# Fitting a minibinder to an acidic face of RimM

How does a small protein hold on to a surface that is both highly charged and partly greasy? This site on ribosome maturation factor RimM from Bacteroidota mixes aspartates and glutamates, which are costly to separate from water, with a strand bearing two phenylalanines and exposed backbone groups.

Target sequence: MISEKDIIKIGSTQKPYGIKGEIVILFSREEFAEADSEYYFLMIDGIPVPFFIEEFTFTTDRSARVKFEDIEDEKDASKYLNLDVYISRSILTEENPEIEESWHLFVGYDIVDQSGNMIGTISDVDDSTLNVLFILSKDDEELLIPATEDFIIMIDDENKVIEMNLPEGLIDS

Starting binder, 64 residues: PTAAELKARMLETAAILKERFPDHPRAGYYVRVVDGQVEDVESPRLLQKALNMARKALAKLLAQ

Predicted complex (target, then binder):
Amino acid sequence: MISEKDIIKIGSTQKPYGIKGEIVILFSREEFAEADSEYYFLMIDGIPVPFFIEEFTFTTDRSARVKFEDIEDEKDASKYLNLDVYISRSILTEENPEIEESWHLFVGYDIVDQSGNMIGTISDVDDSTLNVLFILSKDDEELLIPATEDFIIMIDDENKVIEMNLPEGLIDS
Amino acid sequence: PTAAELKARMLETAAILKERFPDHPRAGYYVRVVDGQVEDVESPRLLQKALNMARKALAKLLAQ
């Protein structure tokens, strides 16, 4: 049984491409697209299901057309849209040993929610527990936001912005 | 480097994969990745990413 701690979210499936079963995947970070993995997990009904990769072609810095085994036409590809994409955590950390420390690199970045609202600027990272937290200053109060790939929509290093899908109730105002 | 120069380097990497690991499934996969990028991609930034992947794959196979 694969547990949540054994996998890490790297993006989501977007749309079919072409007639042979390719699926466009949007990656939350540019380096996730470069990870050397034979397969991705697609999250289906809460279960991470492995799909082996046959072909891979970059379309943008954060997206690629991916042909999976056993997905052979556009009709089949259309069954696997808007799914979260995961990779084995061990594969990702093998290529990027500093990935667990990378959260501290985002101090100074602005967090923007899914509606485009500016939430705040990351002032520090609390990694004293198993759940790493971004610490933001807002109106002389601290905001604590989980530093997890599950919430990240996209990271824009050029503008120093992290776009996050934040659950309702996490932000009280 | 230009897109043409990057494509040439990618084809060189693929040629080494074919010569040294002709029956290795993972080498075959990266040869297909190179061929697809060379055919469909013109952005030097994207071609550089694909080249990095292919060279990393070659390095891993040579270390085995």

All structures and effects of edits here are computed predictions, not measurements. Each candidate edits the running best binder, initially the starting design, and is compared with it.

## Arginine in place of Lys49, leucine in place of Ala50

In the binder's third helix, Lys49 forms a salt bridge with target Glu34 and touches Phe58 and Asp61, while Ala50 rests on that same phenylalanine. Do these edits help or harm predicted binding?

Prediction: They harm it, and neither is kept. No reliable bound arrangement emerges. Leucine may crowd target Phe58, but the pairing leaves the cause open.

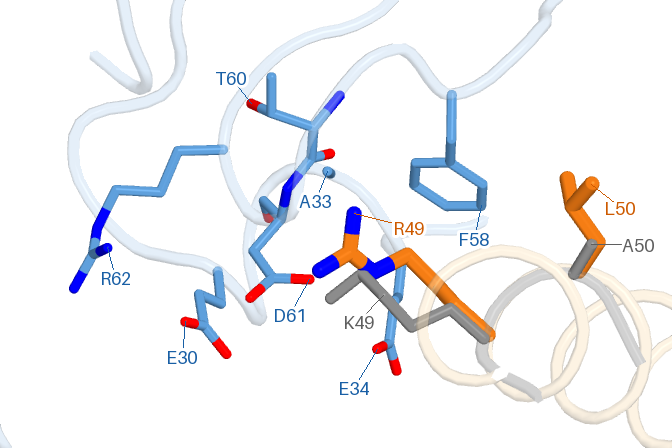
Arg49 and Leu50 overlaid on the earlier pose near target Glu34 and Phe58, with old side chains gray, new ones orange and target residues blue. In every panel, a dashed line is a polar contact in that particular model; the text goes by what most predictions agree on, which may be fewer bonds.

## Tryptophan in place of Tyr30, arginine in place of Lys49

Tyr30, in the second helix, hydrogen-bonds to target Asp36, and Lys49 pairs with target Glu34. Is this candidate expected to bind worse than the running best?

Prediction: No, it's better, and both edits carry forward. Trp30 lies against Asp36 without the hydrogen bond. Arg49 keeps the salt bridge and adds hydrogen bonds to the backbone of target Glu30 and Asp61. Those bonds could explain the gain, though tryptophan may also contribute.

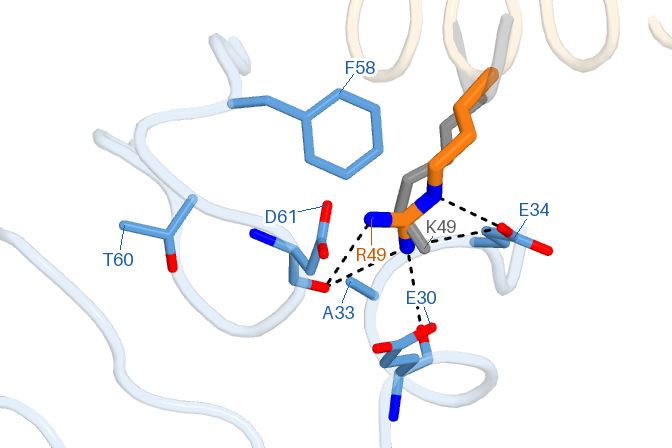
Arginine in place of Lys49, with target Glu30, Glu34, Phe58 and Asp61.

## Tyrosine in place of Trp30, arginine in place of Lys56

Trp30 contacts target Asp36, while Lys56, in the third helix, only grazes target Glu95. Is the effect on modelled affinity positive, negative or null?

Prediction: Strongly negative, so the running best stands. The binder's placement becomes uncertain. These modest contacts do not explain so large a loss, and either edit could be responsible.

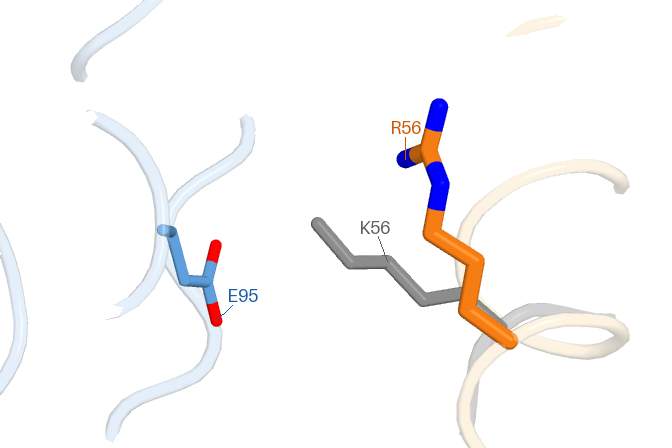
Arginine in place of Lys56, overlaid on the earlier pose beside target Glu95.

## Isoleucine in place of both Gln37 and Arg49

Gln37, in the second helix, hydrogen-bonds to the backbone of target Phe56 and Phe58. Arg49 bonds to target Glu30, Glu34 and Asp61. Do the isoleucines help or harm predicted binding?

Prediction: They harm it greatly and are dropped. No dependable complex results. Isoleucine's side chain cannot hydrogen-bond, so two polar anchors probably disappear together.

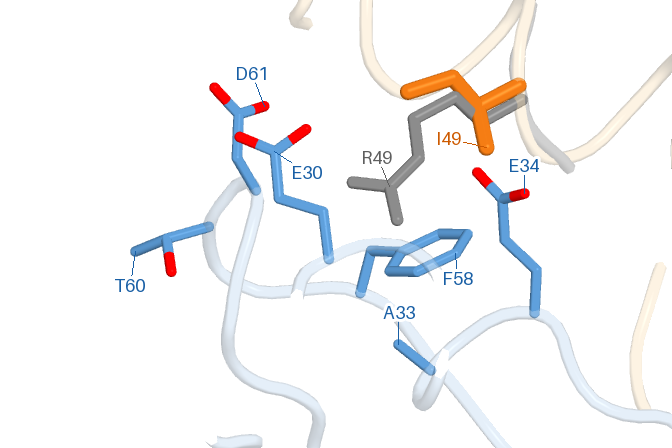
Isoleucine in place of Arg49, overlaid on the earlier pose near target Glu30, Glu34 and Asp61.

## Threonine in place of Gly36

Gly36, in the second helix, just brushes target Thr57. Is this candidate's computed binding worse than that of the running best?

Prediction: Yes, far worse, and glycine stays. The binder has no convincing docked position. A branched side chain may not fit so near the target strand, although the faint original contact cannot establish that.

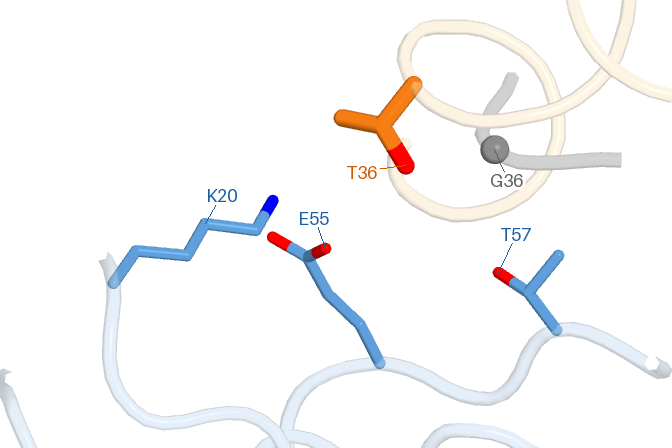
Threonine in place of Gly36, overlaid on the earlier pose near target Lys20, Glu55 and Thr57.

## Tyrosine in place of Met53

Met53, in the third helix, nestles against target Glu34 and Phe58. Is tyrosine's effect on predicted affinity positive, negative or null?

Prediction: Negative by a wide margin, so methionine remains. The new contacts are unresolved. A flexible chain plausibly follows this surface better than a broad, rigid ring.

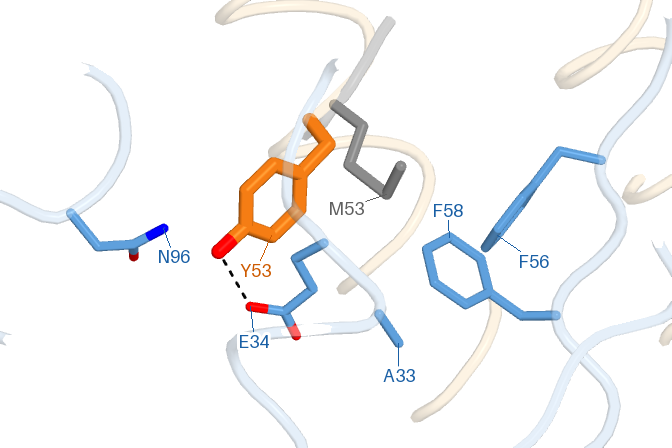
Tyrosine in place of Met53, with target Glu34, Phe56 and Phe58.

## Histidine in place of Arg26

From the second helix, Arg26 makes a salt bridge with target Asp36 and leans on Glu38. Does histidine help or harm modelled binding?

Prediction: It harms it severely and is discarded. The complex becomes poorly defined. Shorter and mostly neutral, histidine probably cannot replace arginine's charge pairing.

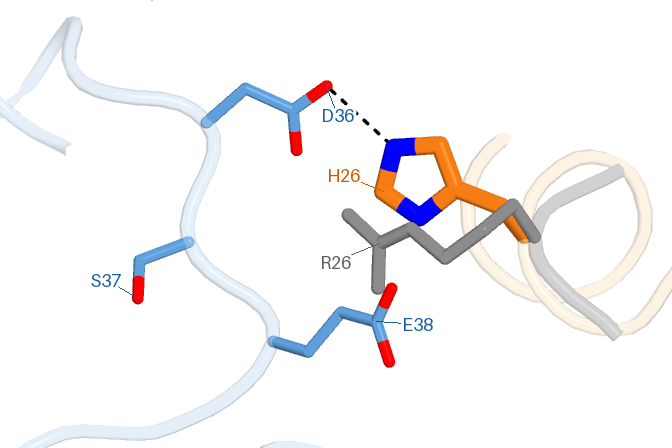
Histidine in place of Arg26, with target Asp36, Ser37 and Glu38.

## Asparagine in place of Arg26, phenylalanine in place of Leu46

Arg26 pairs with target Asp36, and Leu46, in the third helix, sits against target Phe58, Thr60 and Asp61. Is this candidate expected to bind worse?

Prediction: Yes, much worse, and neither edit survives. No trustworthy arrangement appears. Lost charge at one position, extra bulk at the other, or both could be responsible.

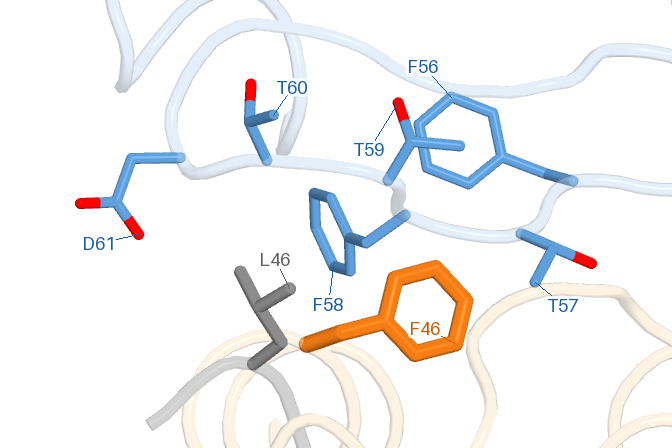
Phenylalanine in place of Leu46, overlaid on the earlier pose near target Phe58, Thr60 and Asp61.

## Threonine in place of Ala50

The methyl group of Ala50 meets target Phe58. Is threonine's effect on computed affinity positive, negative or null?

Prediction: Sharply negative, so alanine stays. The binder cannot be placed reliably. Threonine may bring too much bulk against the ring, along with a hydroxyl that is costly to bury.

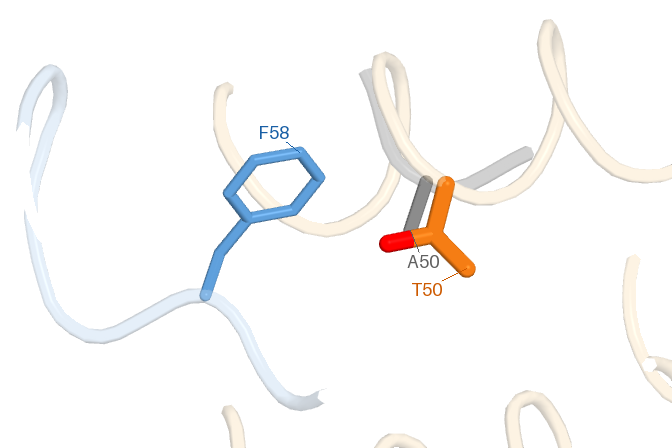
Threonine in place of Ala50, beside target Phe58.

## Valine in place of Leu46, arginine in place of Lys60

Leu46 touches target Phe58, Thr60 and Asp61. Lys60, late in the third helix, forms salt bridges with target Asp36 and Glu95. Does the pair help or harm predicted binding?

Prediction: It does great harm and is set aside. The interface is left uncertain. Both edits preserve chemical class, suggesting a problem of shape, but this candidate cannot show where.

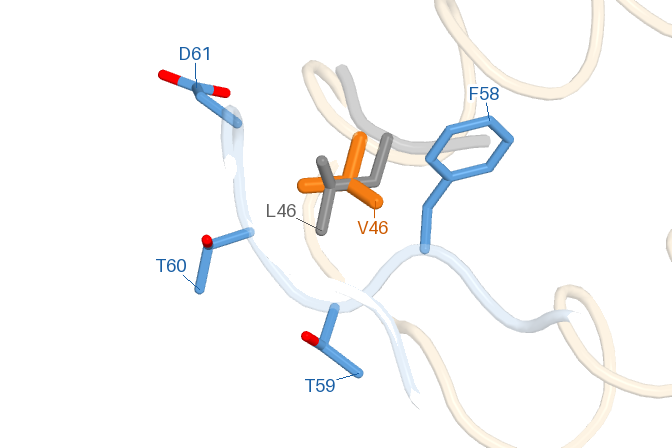
Valine in place of Leu46, with target Phe58, Thr59, Thr60 and Asp61.

## Valine in place of Leu46

Here only Leu46 changes, at its contact with target Phe58, Thr60 and Asp61. Is modelled binding worse than for the running best?

Prediction: Yes, far worse, and leucine remains. Again no clear complex emerges. Valine alone suffices for a large loss, perhaps because it reaches less far and suits a helix less well.

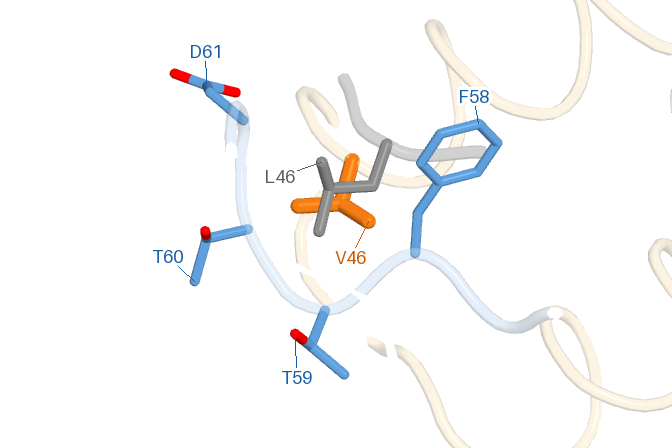
Valine in place of Leu46 as a single edit, near target Phe58, Thr60 and Asp61.

## Asparagine in place of Arg45

Arg45, in the third helix, makes salt bridges with target Glu30 and Asp61. Is this edit's effect on expected affinity positive, negative or null?

Prediction: Strongly negative, so arginine is retained. Asparagine's contacts cannot be assigned with confidence, but a short, neutral amide presumably leaves both acids without their partner.

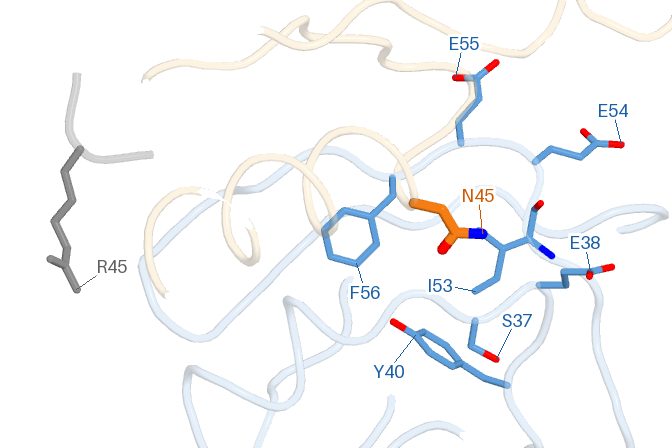
Asparagine in place of Arg45, overlaid on the earlier pose, with target Glu38, Ile53, Glu54 and Phe56 drawn.

## Methionine in place of Arg49

Arg49 pairs with target Glu34, lies on Phe58 and bonds to the backbone of Glu30 and Asp61. Does methionine help or harm predicted binding?

Prediction: It harms it, and arginine stays. Met49 still touches all four target residues, but the salt bridge and hydrogen bonds vanish. A long, flexible chain apparently does part of the job, with arginine's charged tip supplying the rest.

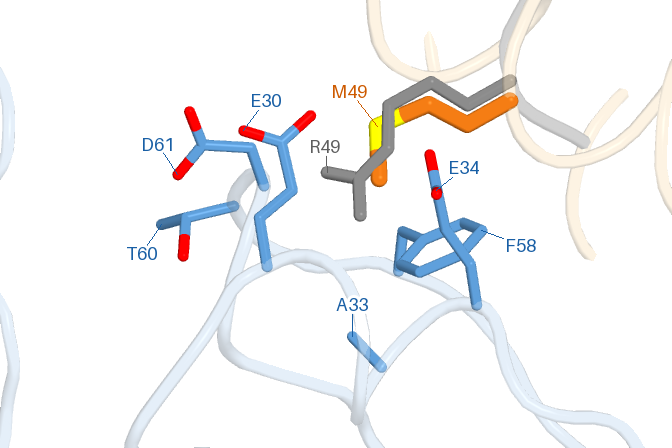
Methionine in place of Arg49, with target Glu30, Glu34, Phe58 and Asp61.

## Leucine in place of Ala50

Ala50 rests against target Phe58. Is a candidate with only this edit expected to bind worse than the running best?

Prediction: Yes, much worse, and it is dropped. No settled binding mode appears. Since nonpolar leucine and polar threonine both lose, limited room is a likelier explanation than polarity.

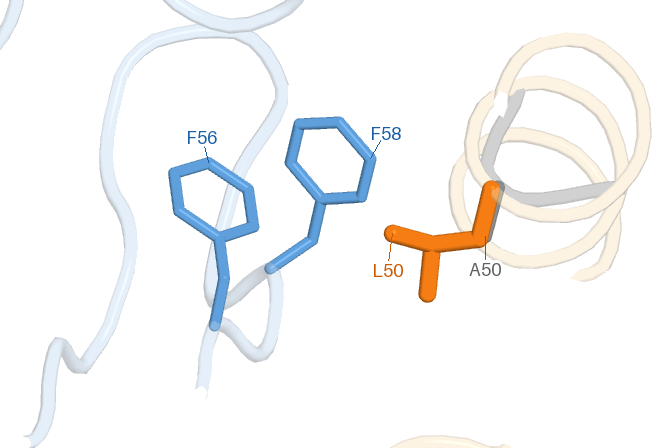
Leucine in place of Ala50, overlaid on the earlier pose near target Phe56 and Phe58.

## Glycine in place of Leu46, phenylalanine in place of Met53

Leu46 and Met53 both help cover target Phe58. Is the combined effect on modelled affinity positive, negative or null?

Prediction: Heavily negative, so neither is adopted. The docking is unreliable. Glycine removes packing and may loosen the helix, while phenylalanine may fit poorly, as suspected for tyrosine. Their shares cannot be separated.

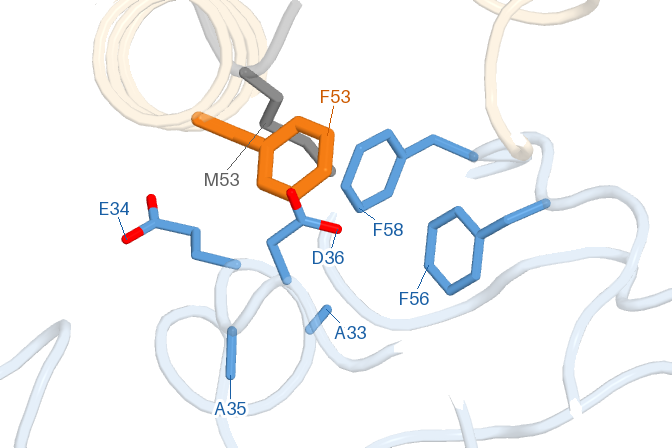
Phenylalanine in place of Met53, with target Glu34, Phe56 and Phe58.

## Tyrosine in place of Lys60

Lys60 offers its positive charge to target Asp36 and Glu95. Does tyrosine help or harm computed binding?

Prediction: It helps, and this candidate becomes the running best. Tyr60 gives up both salt bridges and makes no lasting contact with the target, so the contacts do not explain the gain.

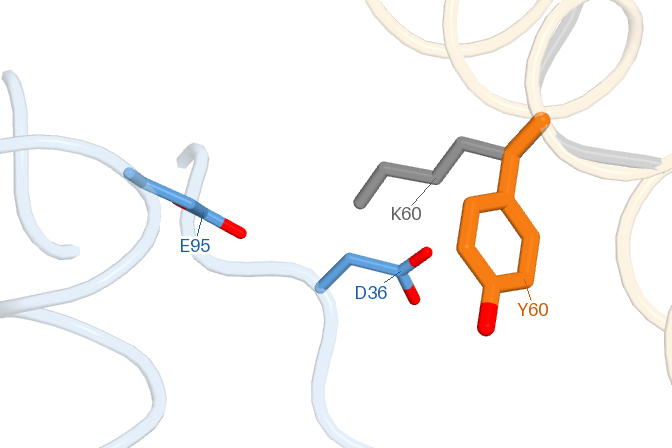
Tyrosine in place of Lys60, with target Asp36 and Glu95.

## Tyrosine in place of Arg49

Arg49 links target Glu30, Glu34 and Asp61 while resting on Phe58. Is the tyrosine candidate predicted to bind worse than the running best?

Prediction: Yes, far worse, so Arg49 remains. No credible placement is found. Like methionine, tyrosine lacks the charge, and its stiff ring may also prevent the packing that methionine preserves.

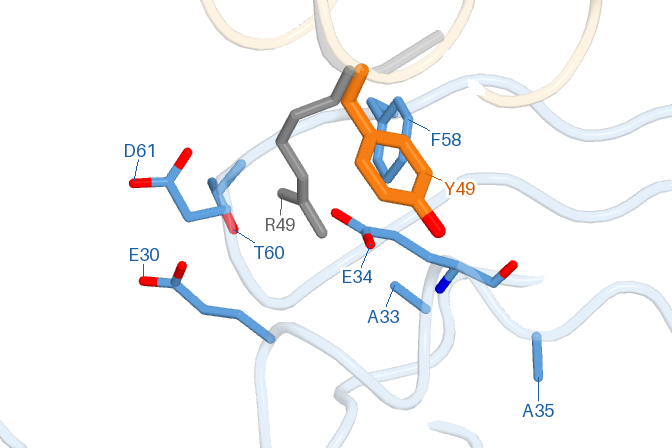
Tyrosine in place of Arg49, overlaid on the earlier pose near target Glu30, Glu34, Phe58 and Asp61.

## Aspartate in place of Lys56

Lys56 makes only glancing contact with target Glu95. Is aspartate's effect on expected affinity positive, negative or null?

Prediction: Very negative, and lysine stays. The bound geometry is uncertain. Repulsion from the acidic target is plausible, but arginine here also appears in a losing pair, so charge may not be the whole explanation.

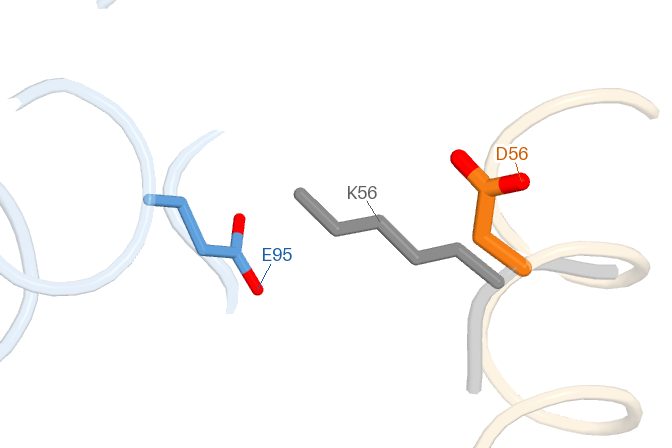
Aspartate in place of Lys56, beside target Glu95.

## Asparagine in place of Gln37

Gln37 hydrogen-bonds to the backbone of target Phe56 and Phe58 and touches Thr57. Does asparagine help or harm predicted binding?

Prediction: It helps, and the edit is kept. Asn37 makes the same contacts, so they alone do not explain the gain. The shorter amide may sacrifice less freedom of motion on binding.

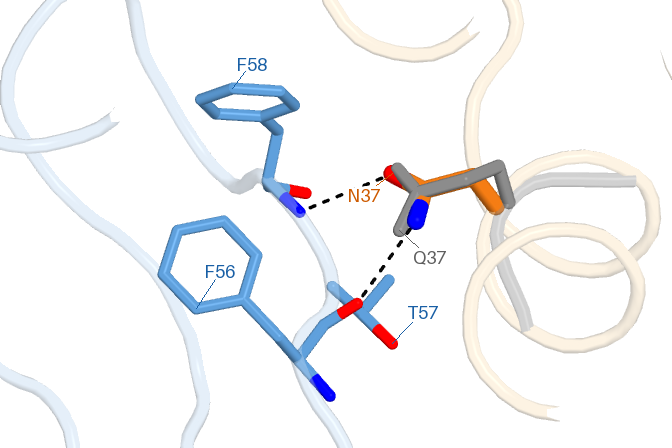
Asparagine in place of Gln37, with target Phe56, Thr57 and Phe58.

## What does this target want from a binder?

The best design overall carries Trp30, Asn37, Arg49 and Tyr60. Its predicted binding is far better than the starting design's, and its interface is modelled with confidence.

Final sequence: PTAAELKARMLETAAILKERFPDHPRAGYWVRVVDGNVEDVESPRLLQRALNMARKALAYLLAQ

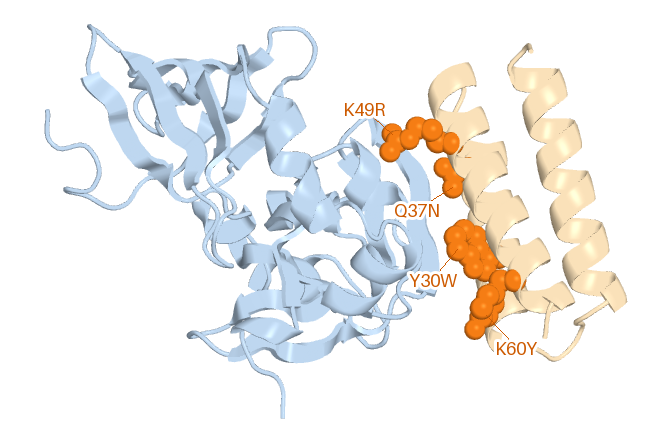
The whole final complex, with the target pale blue, the binder pale orange and side chains that differ from the start as orange spheres.

The predictions favor a closely fitted nonpolar patch over target Phe58, made of binder Leu46, small Ala50 and flexible Met53. Around it they favor arginines: Arg26 for target Asp36, Arg45 for target Glu30 and Asp61, and Arg49 for target Glu34 and nearby backbone. A short amide, binder Asn37, suits the target strand's backbone.

Binder Tyr29, Arg32 and Asp40 also make contacts but are never varied, and Trp30 gains only alongside Arg49. At the margins, the predictions favor keeping binder Gly36 and Lys56, while position 60 needs no salt bridge.

They argue against enlarging binder positions 36 or 50, shortening Leu46, placing a ring at 53, neutralizing Arg26, Arg45 or Arg49, and putting an acid at 56.